# An antibody interface with a Bacteroidales Xre-family antitoxin

A protein surface that mixes charged groups, aromatic rings and exposed loop backbone poses a compound chemical problem. A binder must cover the nonpolar parts closely while compensating each polar group for the water it displaces. The site examined here, on the Xre-family antitoxin component of a Bacteroidales toxin-antitoxin system, was such a surface, and the binder was an antibody Fv. Every verdict on binding, like every structure, came from computation rather than measurement.

Target sequence: MLLTVTDVEYLGDYVLLCTFNDGVRKKVDLAPLLKYPAFEELKDKAQFIQFGLQDTIFWSNGADIAPEYLYENGITA

Starting design: VH: QVELVQSGAEVKKPGESLKISCKGSGYSGRRQVYGWVRQAPGKGLEWMGEINTFNSKTEYSPSFQGQVTISADKSISTAYLQWSSLKASDTAMYYCARRSRIYAVYAYWGQGTLVTVSS VL: DIALTQPASVSGSPGQSITISCTGTSSVIEDNDFVSWYQQHPGKAPKLMIYEVSKRPSGVSNRFSGSKSGNTASLTISGLQAEDEADYYCSSYIISLKGYVFGGGTKLTVL

Residues were numbered sequentially along each chain, without an antibody numbering scheme. Each variant was built on the incumbent, the best design up to that point, and compared with it.

## The salt bridges and neighbouring rings

In the starting model, heavy-chain Arg30, Arg31, Phe54 and Arg101 met the target between Gln54 and Ala66. Heavy-chain Ile102, Tyr103 and Ala104 gathered around target Lys35 to Phe39, together with light-chain Phe34, Glu52 and Tyr93.

Heavy-chain Arg101 to His with light-chain Glu52 to Ile was predicted to disfavor binding strongly. Arg101 had formed a salt bridge with target Asp64 and rested against Ala66, while Glu52 had paired with target Lys35 and hydrogen-bonded to Tyr36. The variant could not be placed reliably on the target. Histidine is short and mostly neutral, and isoleucine is nonpolar, so both ion pairs were probably forfeited.

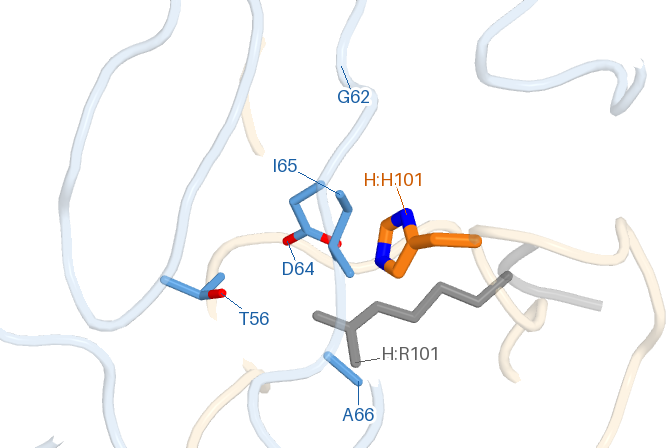
Heavy-chain Arg101 to His, with the old side chain gray, the new one orange, and target Gly62, Asp64 and Ala66 among the residues in blue. Dashes in these pictures mark polar contacts in a single prediction; some don't hold up in repeat predictions, and the text doesn't count them.

In comparison to the incumbent, the binder carrying heavy-chain Phe54 to His and Arg101 to Asp showed a large loss of predicted affinity. Phe54 had lain against target Asn61 and Gly62. No dependable complex emerged, but an acid in place of the partner of target Asp64 would be expected to turn attraction into repulsion, and the more polar histidine ring may have added to the cost.

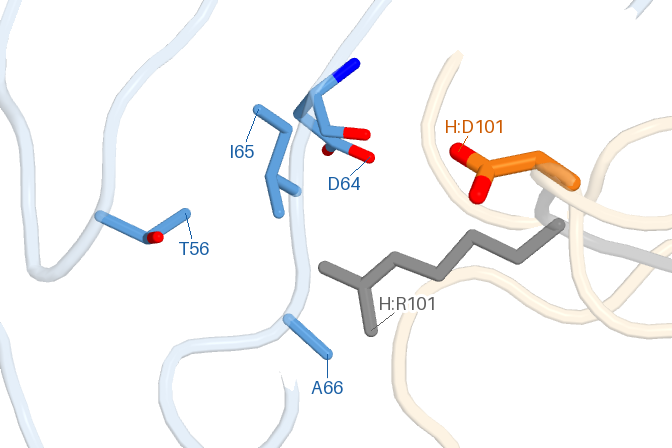
Heavy-chain Arg101 to Asp, shown with target Thr56, Asp64, Ile65 and Ala66.

Modelled binding with heavy-chain Phe54 to Ser and light-chain Phe34 to Val worsened sharply. The heavy-chain ring had covered target Asn61 and Gly62, and the light-chain ring target Lys35 and Tyr36. The new contacts were uncertain. Since no charged residue had changed, the result suggested that the broad surface of one or both rings also mattered.

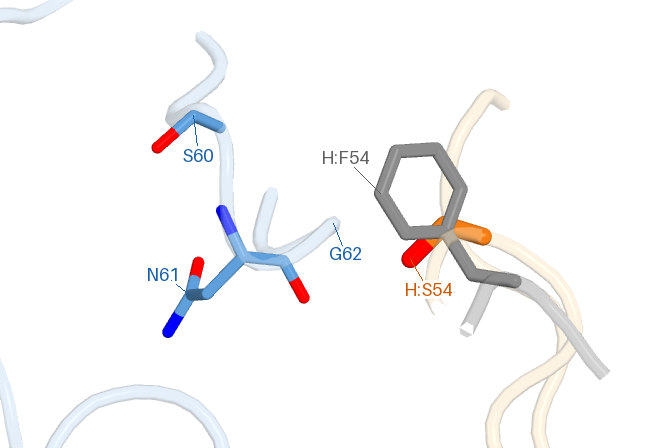
Heavy-chain Phe54 to Ser, shown with target Ser60, Asn61 and Gly62.

Heavy-chain Arg31 to Ser with Arg101 to Asn was classed as affinity-reducing in the prediction. Arg31 had contacted target Ala38, Gly62 and Ala63, with a backbone hydrogen bond to Gly62. In a shifted complex, Ser31 hydrogen-bonded to target Asp64, and Asn101 to the backbone of target Gly62. Despite some new packing elsewhere, heavy-chain Arg30 lost contacts with target Phe58 and Asp64, and light-chain Lys55 approached the like charge of target Lys35. The new hydrogen bonds apparently did not repay the lost salt bridge and the rearrangement.

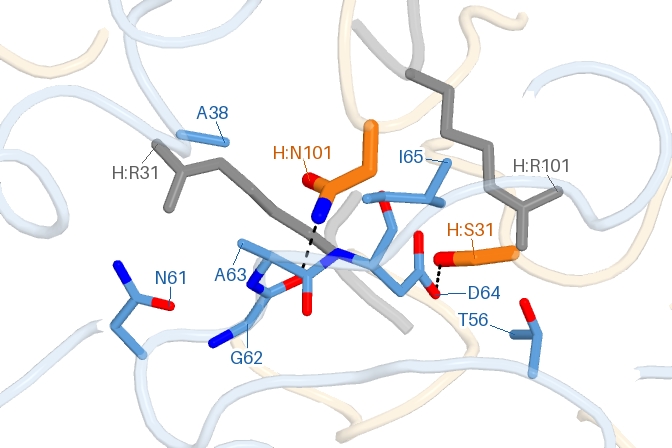
Heavy-chain Arg101 to Asn and Arg31 to Ser, shown with target Ala38, Gly62, Ala63 and Asp64.

Judged against the incumbent, the variant with heavy-chain Ala104 to Tyr and light-chain Glu52 to Ile had a far looser predicted hold. Ala104 had set its methyl group against target Pro37, where tyrosine may have been too bulky, and isoleucine could not reproduce the polar bonds to target Lys35 and Tyr36. Without a trustworthy model of the complex, both explanations remained conjectural.

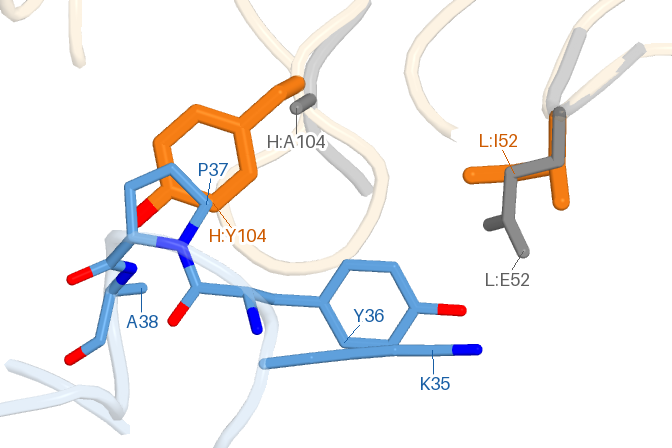
Heavy-chain Ala104 to Tyr and light-chain Glu52 to Ile, superimposed on the earlier design's pose beside target Lys35, Tyr36, Pro37 and Ala38.

## The first heavy-chain loop and the packing surfaces

Heavy-chain Arg31 to Phe with light-chain Phe34 to Trp had a roughly neutral influence on computed binding. Phe31 lost the backbone hydrogen bond but still met target Ala38, Gly62 and Ala63, and added Asn61. Trp34 stayed on target Tyr36 and exchanged Lys35 for Pro37. Among other adjustments, heavy-chain Arg30 traded its earlier contacts with target Asp64 for a salt bridge. Large aromatic residues thus seemed tolerable at both positions, at least together, but neither was carried forward.

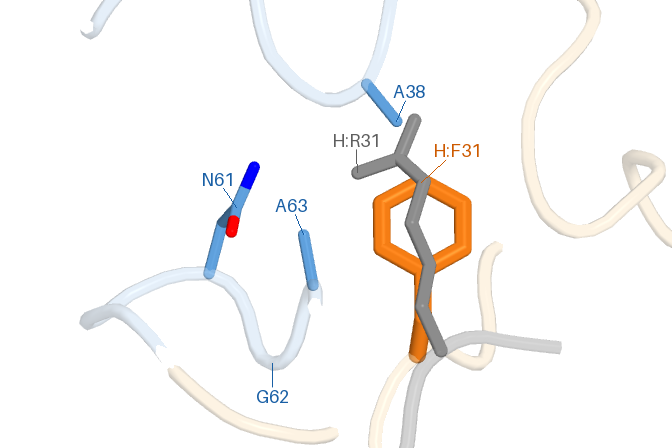
Heavy-chain Arg31 to Phe, shown with target Ala38, Asn61, Gly62 and Ala63.

Relative to the incumbent, the binder carrying heavy-chain Arg30 to Ser and Ala104 to Glu lost predicted affinity. Arg30 had hydrogen-bonded to target Gln54 while lying along Phe58 and Asp64, a span probably beyond serine. Glutamate, meanwhile, introduced a charge where alanine had met nonpolar target Pro37. How this variant sat on the target was unresolved.

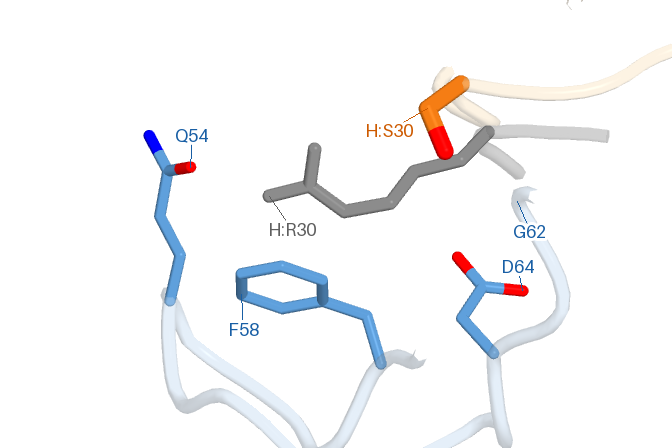
Heavy-chain Arg30 to Ser, superimposed on the earlier design's pose beside target Gln54, Phe58, Gly62 and Asp64.

Predicted binding with heavy-chain Phe54 to Gly and Ile102 to Phe worsened greatly. Ile102 had nestled among target Tyr36, Phe39 and Tyr69. A rigid ring may have fitted this aromatic cluster less well than a branched aliphatic group, while glycine removed the side chain covering target Asn61 and Gly62. No reliable structure was available to distinguish these effects.

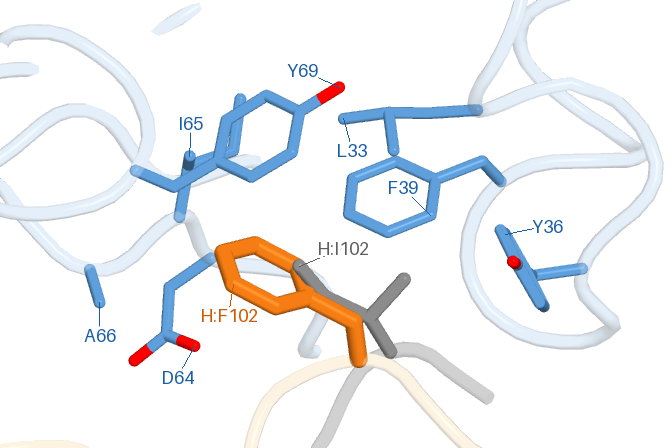
Heavy-chain Ile102 to Phe, shown with target Leu33, Tyr36, Phe39 and Tyr69.

The computation marked heavy-chain Arg31 to Lys with light-chain Tyr93 to Lys as strongly affinity-reducing. Tyr93 had rested on target Pro37, a commonly favorable pairing of aromatic and proline rings. The variant's placement was uncertain, but keeping the charge at heavy-chain position 31 evidently did not protect this combination.

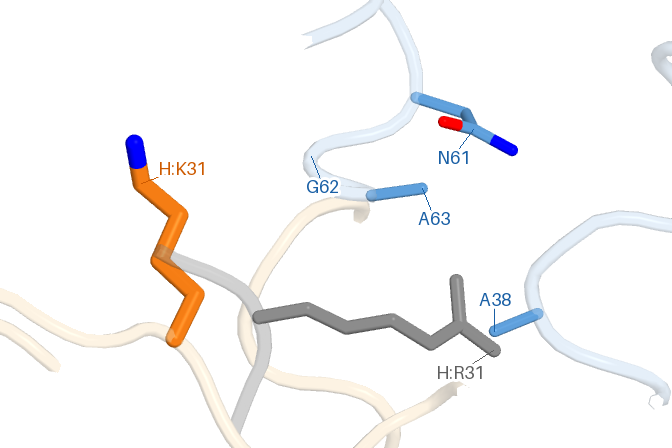
Heavy-chain Arg31 to Lys, superimposed on the earlier design's pose beside target Ala38, Asn61, Gly62 and Ala63.

Against the incumbent, the variant with heavy-chain Arg31 to Asn and light-chain Tyr93 to Ser had a much looser modelled hold. Its contacts could not be assigned, though both shorter side chains offered less surface to target Ala38, Gly62 and Pro37. Loss of the tyrosine was shared with the preceding variant and was a plausible cause, but Arg31 had changed both times.

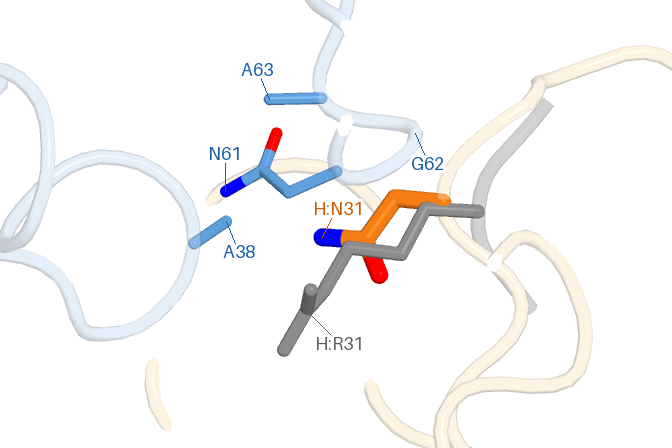
Heavy-chain Arg31 to Asn, shown with target Ala38, Asn61, Gly62 and Ala63.

## The rim and the surroundings of target Asp64

Heavy-chain Gln32 to Arg with light-chain Ile95 to Leu was predicted to favor binding. Ile95 had only grazed target Lys35, whereas Leu95 lay against target Pro37 and Glu40, perhaps because it branches farther from the backbone. Neither residue at heavy-chain position 32 made a persistent contact, although arginine might have been attracted to the acidic target at a distance. The contributions were not separated, and both replacements passed into the new incumbent.

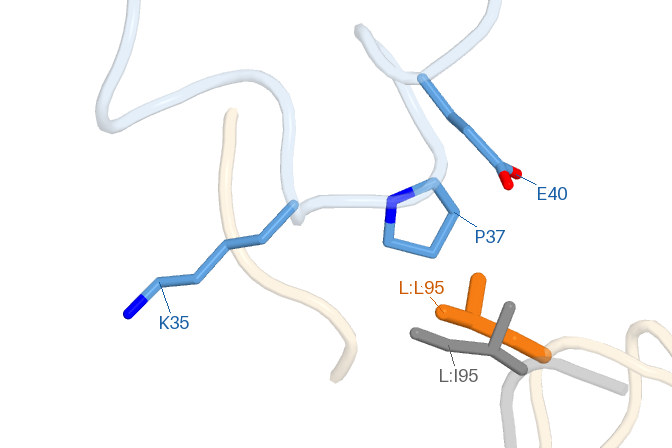
Light-chain Ile95 to Leu, shown with target Lys35, Pro37 and Glu40.

Compared with this incumbent, the binder carrying heavy-chain Arg30 to Trp and Tyr103 to Ser showed a loss of computed affinity. Arg30 had by now combined a salt bridge to target Asp64 with contacts to Gln54, Phe58 and Gly62, whereas tryptophan found no lasting partner. Ser103 only brushed target Tyr36, against which the tyrosine had packed. Either loss could have contributed.

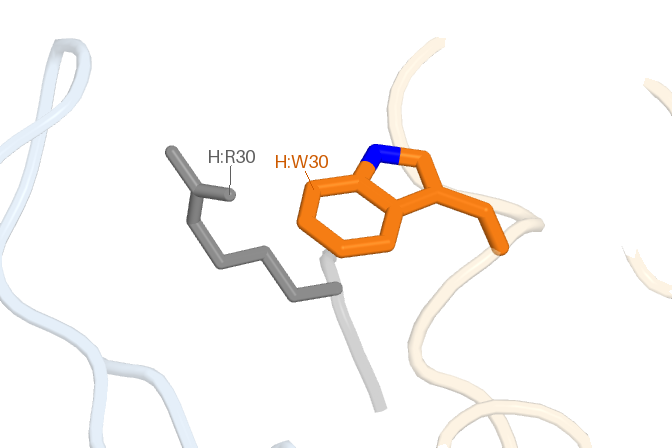
Heavy-chain Arg30 to Trp, with the old binder superimposed on the new pose and no target residue near enough to draw.

Modelled binding with heavy-chain Gly29 to Arg and Arg101 to Asp worsened severely. Arg29 formed a salt bridge with target Asp64, which glycine had scarcely reached. Asp101, however, gave up target Asp64 and Ala66 for a marginal contact with Ala38, and heavy-chain Arg30 lost its packing and backbone hydrogen bond with target Asp64. An ion pair supplied from another loop appeared unable to replace the original arrangement.

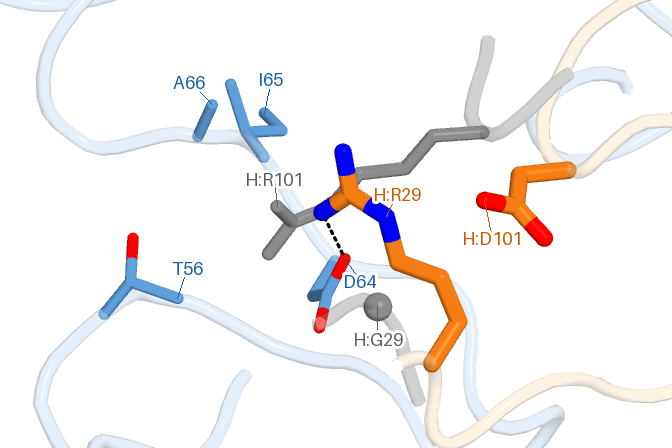
Heavy-chain Arg101 to Asp and Gly29 to Arg, shown with target Thr56, Asp64, Ile65 and Ala66.

Heavy-chain Gly29 to Arg with Arg99 to Lys was classed as affinity-enhancing in the prediction. Here Arg29 hydrogen-bonded to target Gln54, while Lys99 relinquished a faint contact with target Pro37. Heavy-chain Arg32 gained a salt bridge to target Asp64, although Arg30 lost its backbone hydrogen bond to that residue. The contrast with the preceding variant implicated Asp101 in that loss, without proving Arg29 the sole source of this gain. Both replacements joined the incumbent.

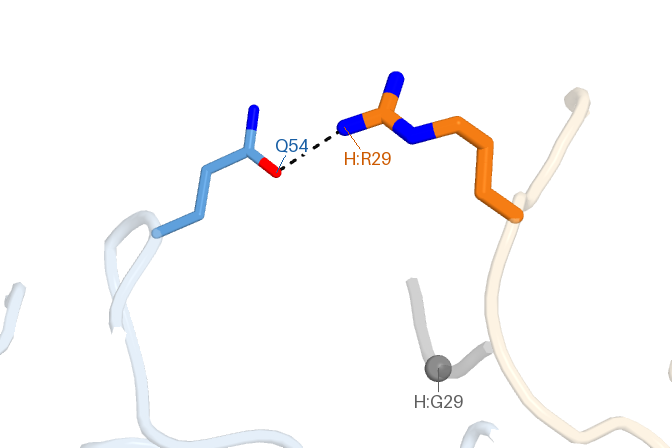
Heavy-chain Gly29 to Arg beside target Gln54, with the old binder superimposed on the new pose.

Judged against the updated incumbent, the variant with heavy-chain Arg101 to Asp and Ala104 to Glu had a far looser predicted hold. Asp101 placed a negative charge near target Asp64, where there had been a salt bridge, and the bonds newly made by heavy-chain Arg29 and Arg32 disappeared. Glu104 met target Pro37 more fully than alanine had, but repulsion and the lost polar bonds probably outweighed this.

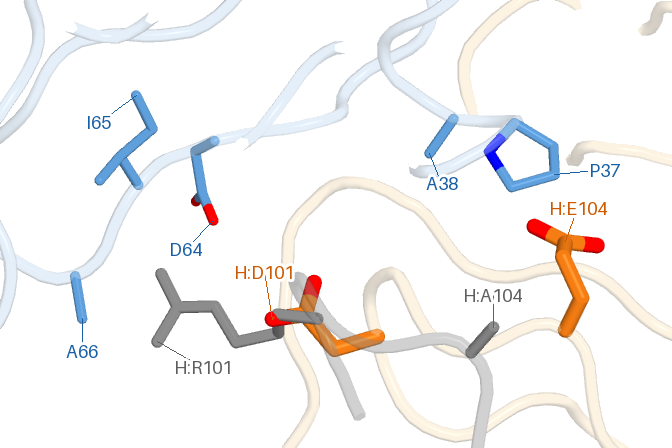
Heavy-chain Arg101 to Asp and Ala104 to Glu, shown with target Pro37, Ala38, Asp64 and Ala66.

## The light-chain face and the heavy-chain flank

Light-chain Phe34 to Ile with Leu95 to Gln was predicted to disfavor binding strongly. Ile34 still contacted target Tyr36, while Gln95 exchanged packing against target Pro37 for a hydrogen bond to the backbone of Lys35. Heavy-chain Arg31 also regained target Ala63. Reduced aromatic and nonpolar coverage may have mattered, but these modest changes did not explain the size of the loss.

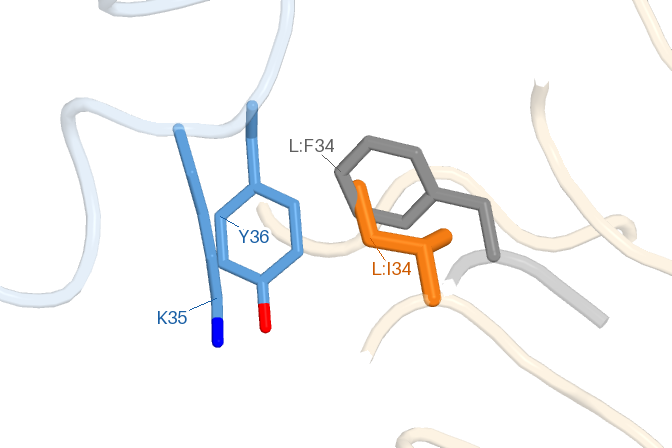
Light-chain Phe34 to Ile, shown with target Lys35 and Tyr36.

In comparison to the incumbent, the binder carrying heavy-chain Arg30 to Trp and light-chain Lys55 to Ala showed a large loss of predicted affinity. Trp30 merely skimmed target Gln54 and Asp64, without the hydrogen bond or packing of arginine. Lys55 had hardly reached target Tyr36 and alanine made no stable contact, yet the salt bridge from light-chain Glu52 to target Lys35 also vanished. Lys55 may therefore have played an indirect supporting role.

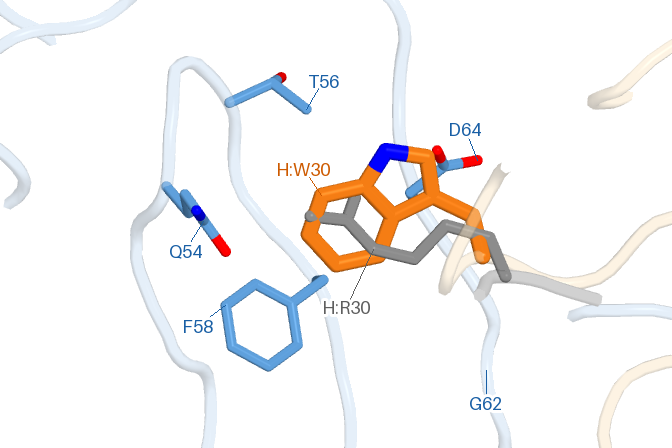
Heavy-chain Arg30 to Trp, shown with target Gln54, Phe58, Gly62 and Asp64.

Computed binding with heavy-chain Phe54 to Leu and light-chain Tyr93 to Leu worsened. Phe54 had covered target Ser60, Asn61 and Gly62, but leucine only grazed the latter two. Leu93 did not maintain the contact with target Pro37. Hydrophobicity without the reach and flat face of a ring seemed insufficient at one or both positions.

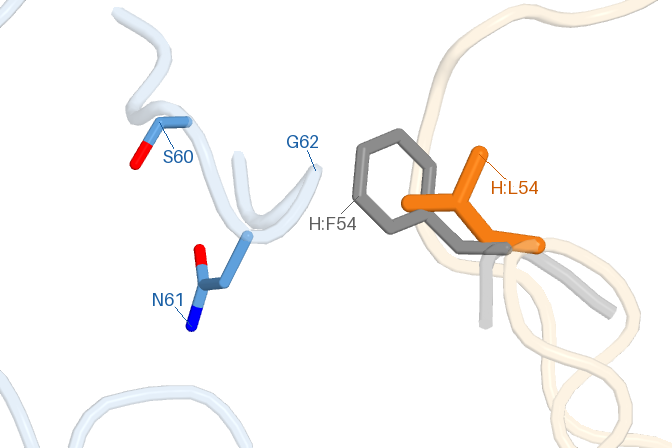
Heavy-chain Phe54 to Leu, shown with target Ser60, Asn61 and Gly62.

## The interface as a whole

The best design carried heavy-chain Gly29 to Arg, Gln32 to Arg and Arg99 to Lys, together with light-chain Ile95 to Leu. Its predicted binding was far better than that of the starting design, although its interface was modelled with only moderate confidence.

Final design: VH: QVELVQSGAEVKKPGESLKISCKGSGYSRRRRVYGWVRQAPGKGLEWMGEINTFNSKTEYSPSFQGQVTISADKSISTAYLQWSSLKASDTAMYYCARKSRIYAVYAYWGQGTLVTVSS VL: DIALTQPASVSGSPGQSITISCTGTSSVIEDNDFVSWYQQHPGKAPKLMIYEVSKRPSGVSNRFSGSKSGNTASLTISGLQAEDEADYYCSSYILSLKGYVFGGGTKLTVL

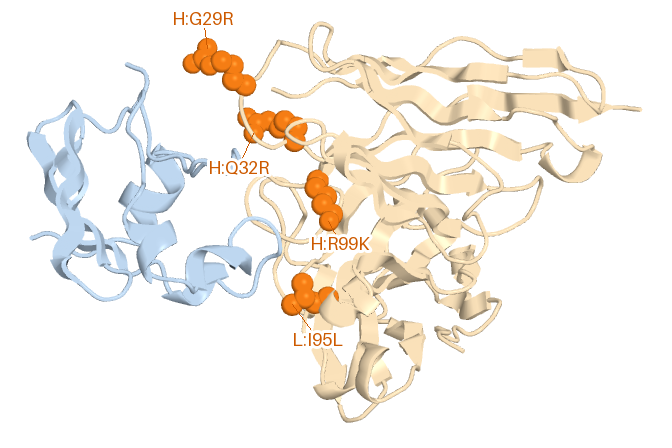
The whole final complex, with the target pale blue, the binder pale orange and the side chains that differ from the start as orange spheres.

Because replacements always came in pairs, the preferences of individual positions remained inferences. Around target Asp64 and Gln54, the predictions favored long, positively charged hydrogen-bond donors: heavy-chain Arg101 and Arg32 for the carboxylate, and Arg29 and Arg30 for the amide. Target Lys35 called for the opposite charge, supplied by light-chain Glu52.

Elsewhere they favored closely fitting nonpolar surface. This meant aromatic rings at heavy-chain position 54 over target Ser60 to Gly62, at heavy-chain 103 and light-chain 34 against target Tyr36, and at light-chain 93 against target Pro37. Heavy-chain Ile102 and light-chain Leu95 supplied aliphatic packing, while heavy-chain position 31 appeared to accept either arginine or phenylalanine.

The predictions argued against combinations that shrank those rings, removed the acid at light-chain 52, or put serine or tryptophan at heavy-chain 30 or a bulky or acidic residue at heavy-chain 104. Most consistently, they argued against replacing heavy-chain Arg101, particularly with an acid facing target Asp64.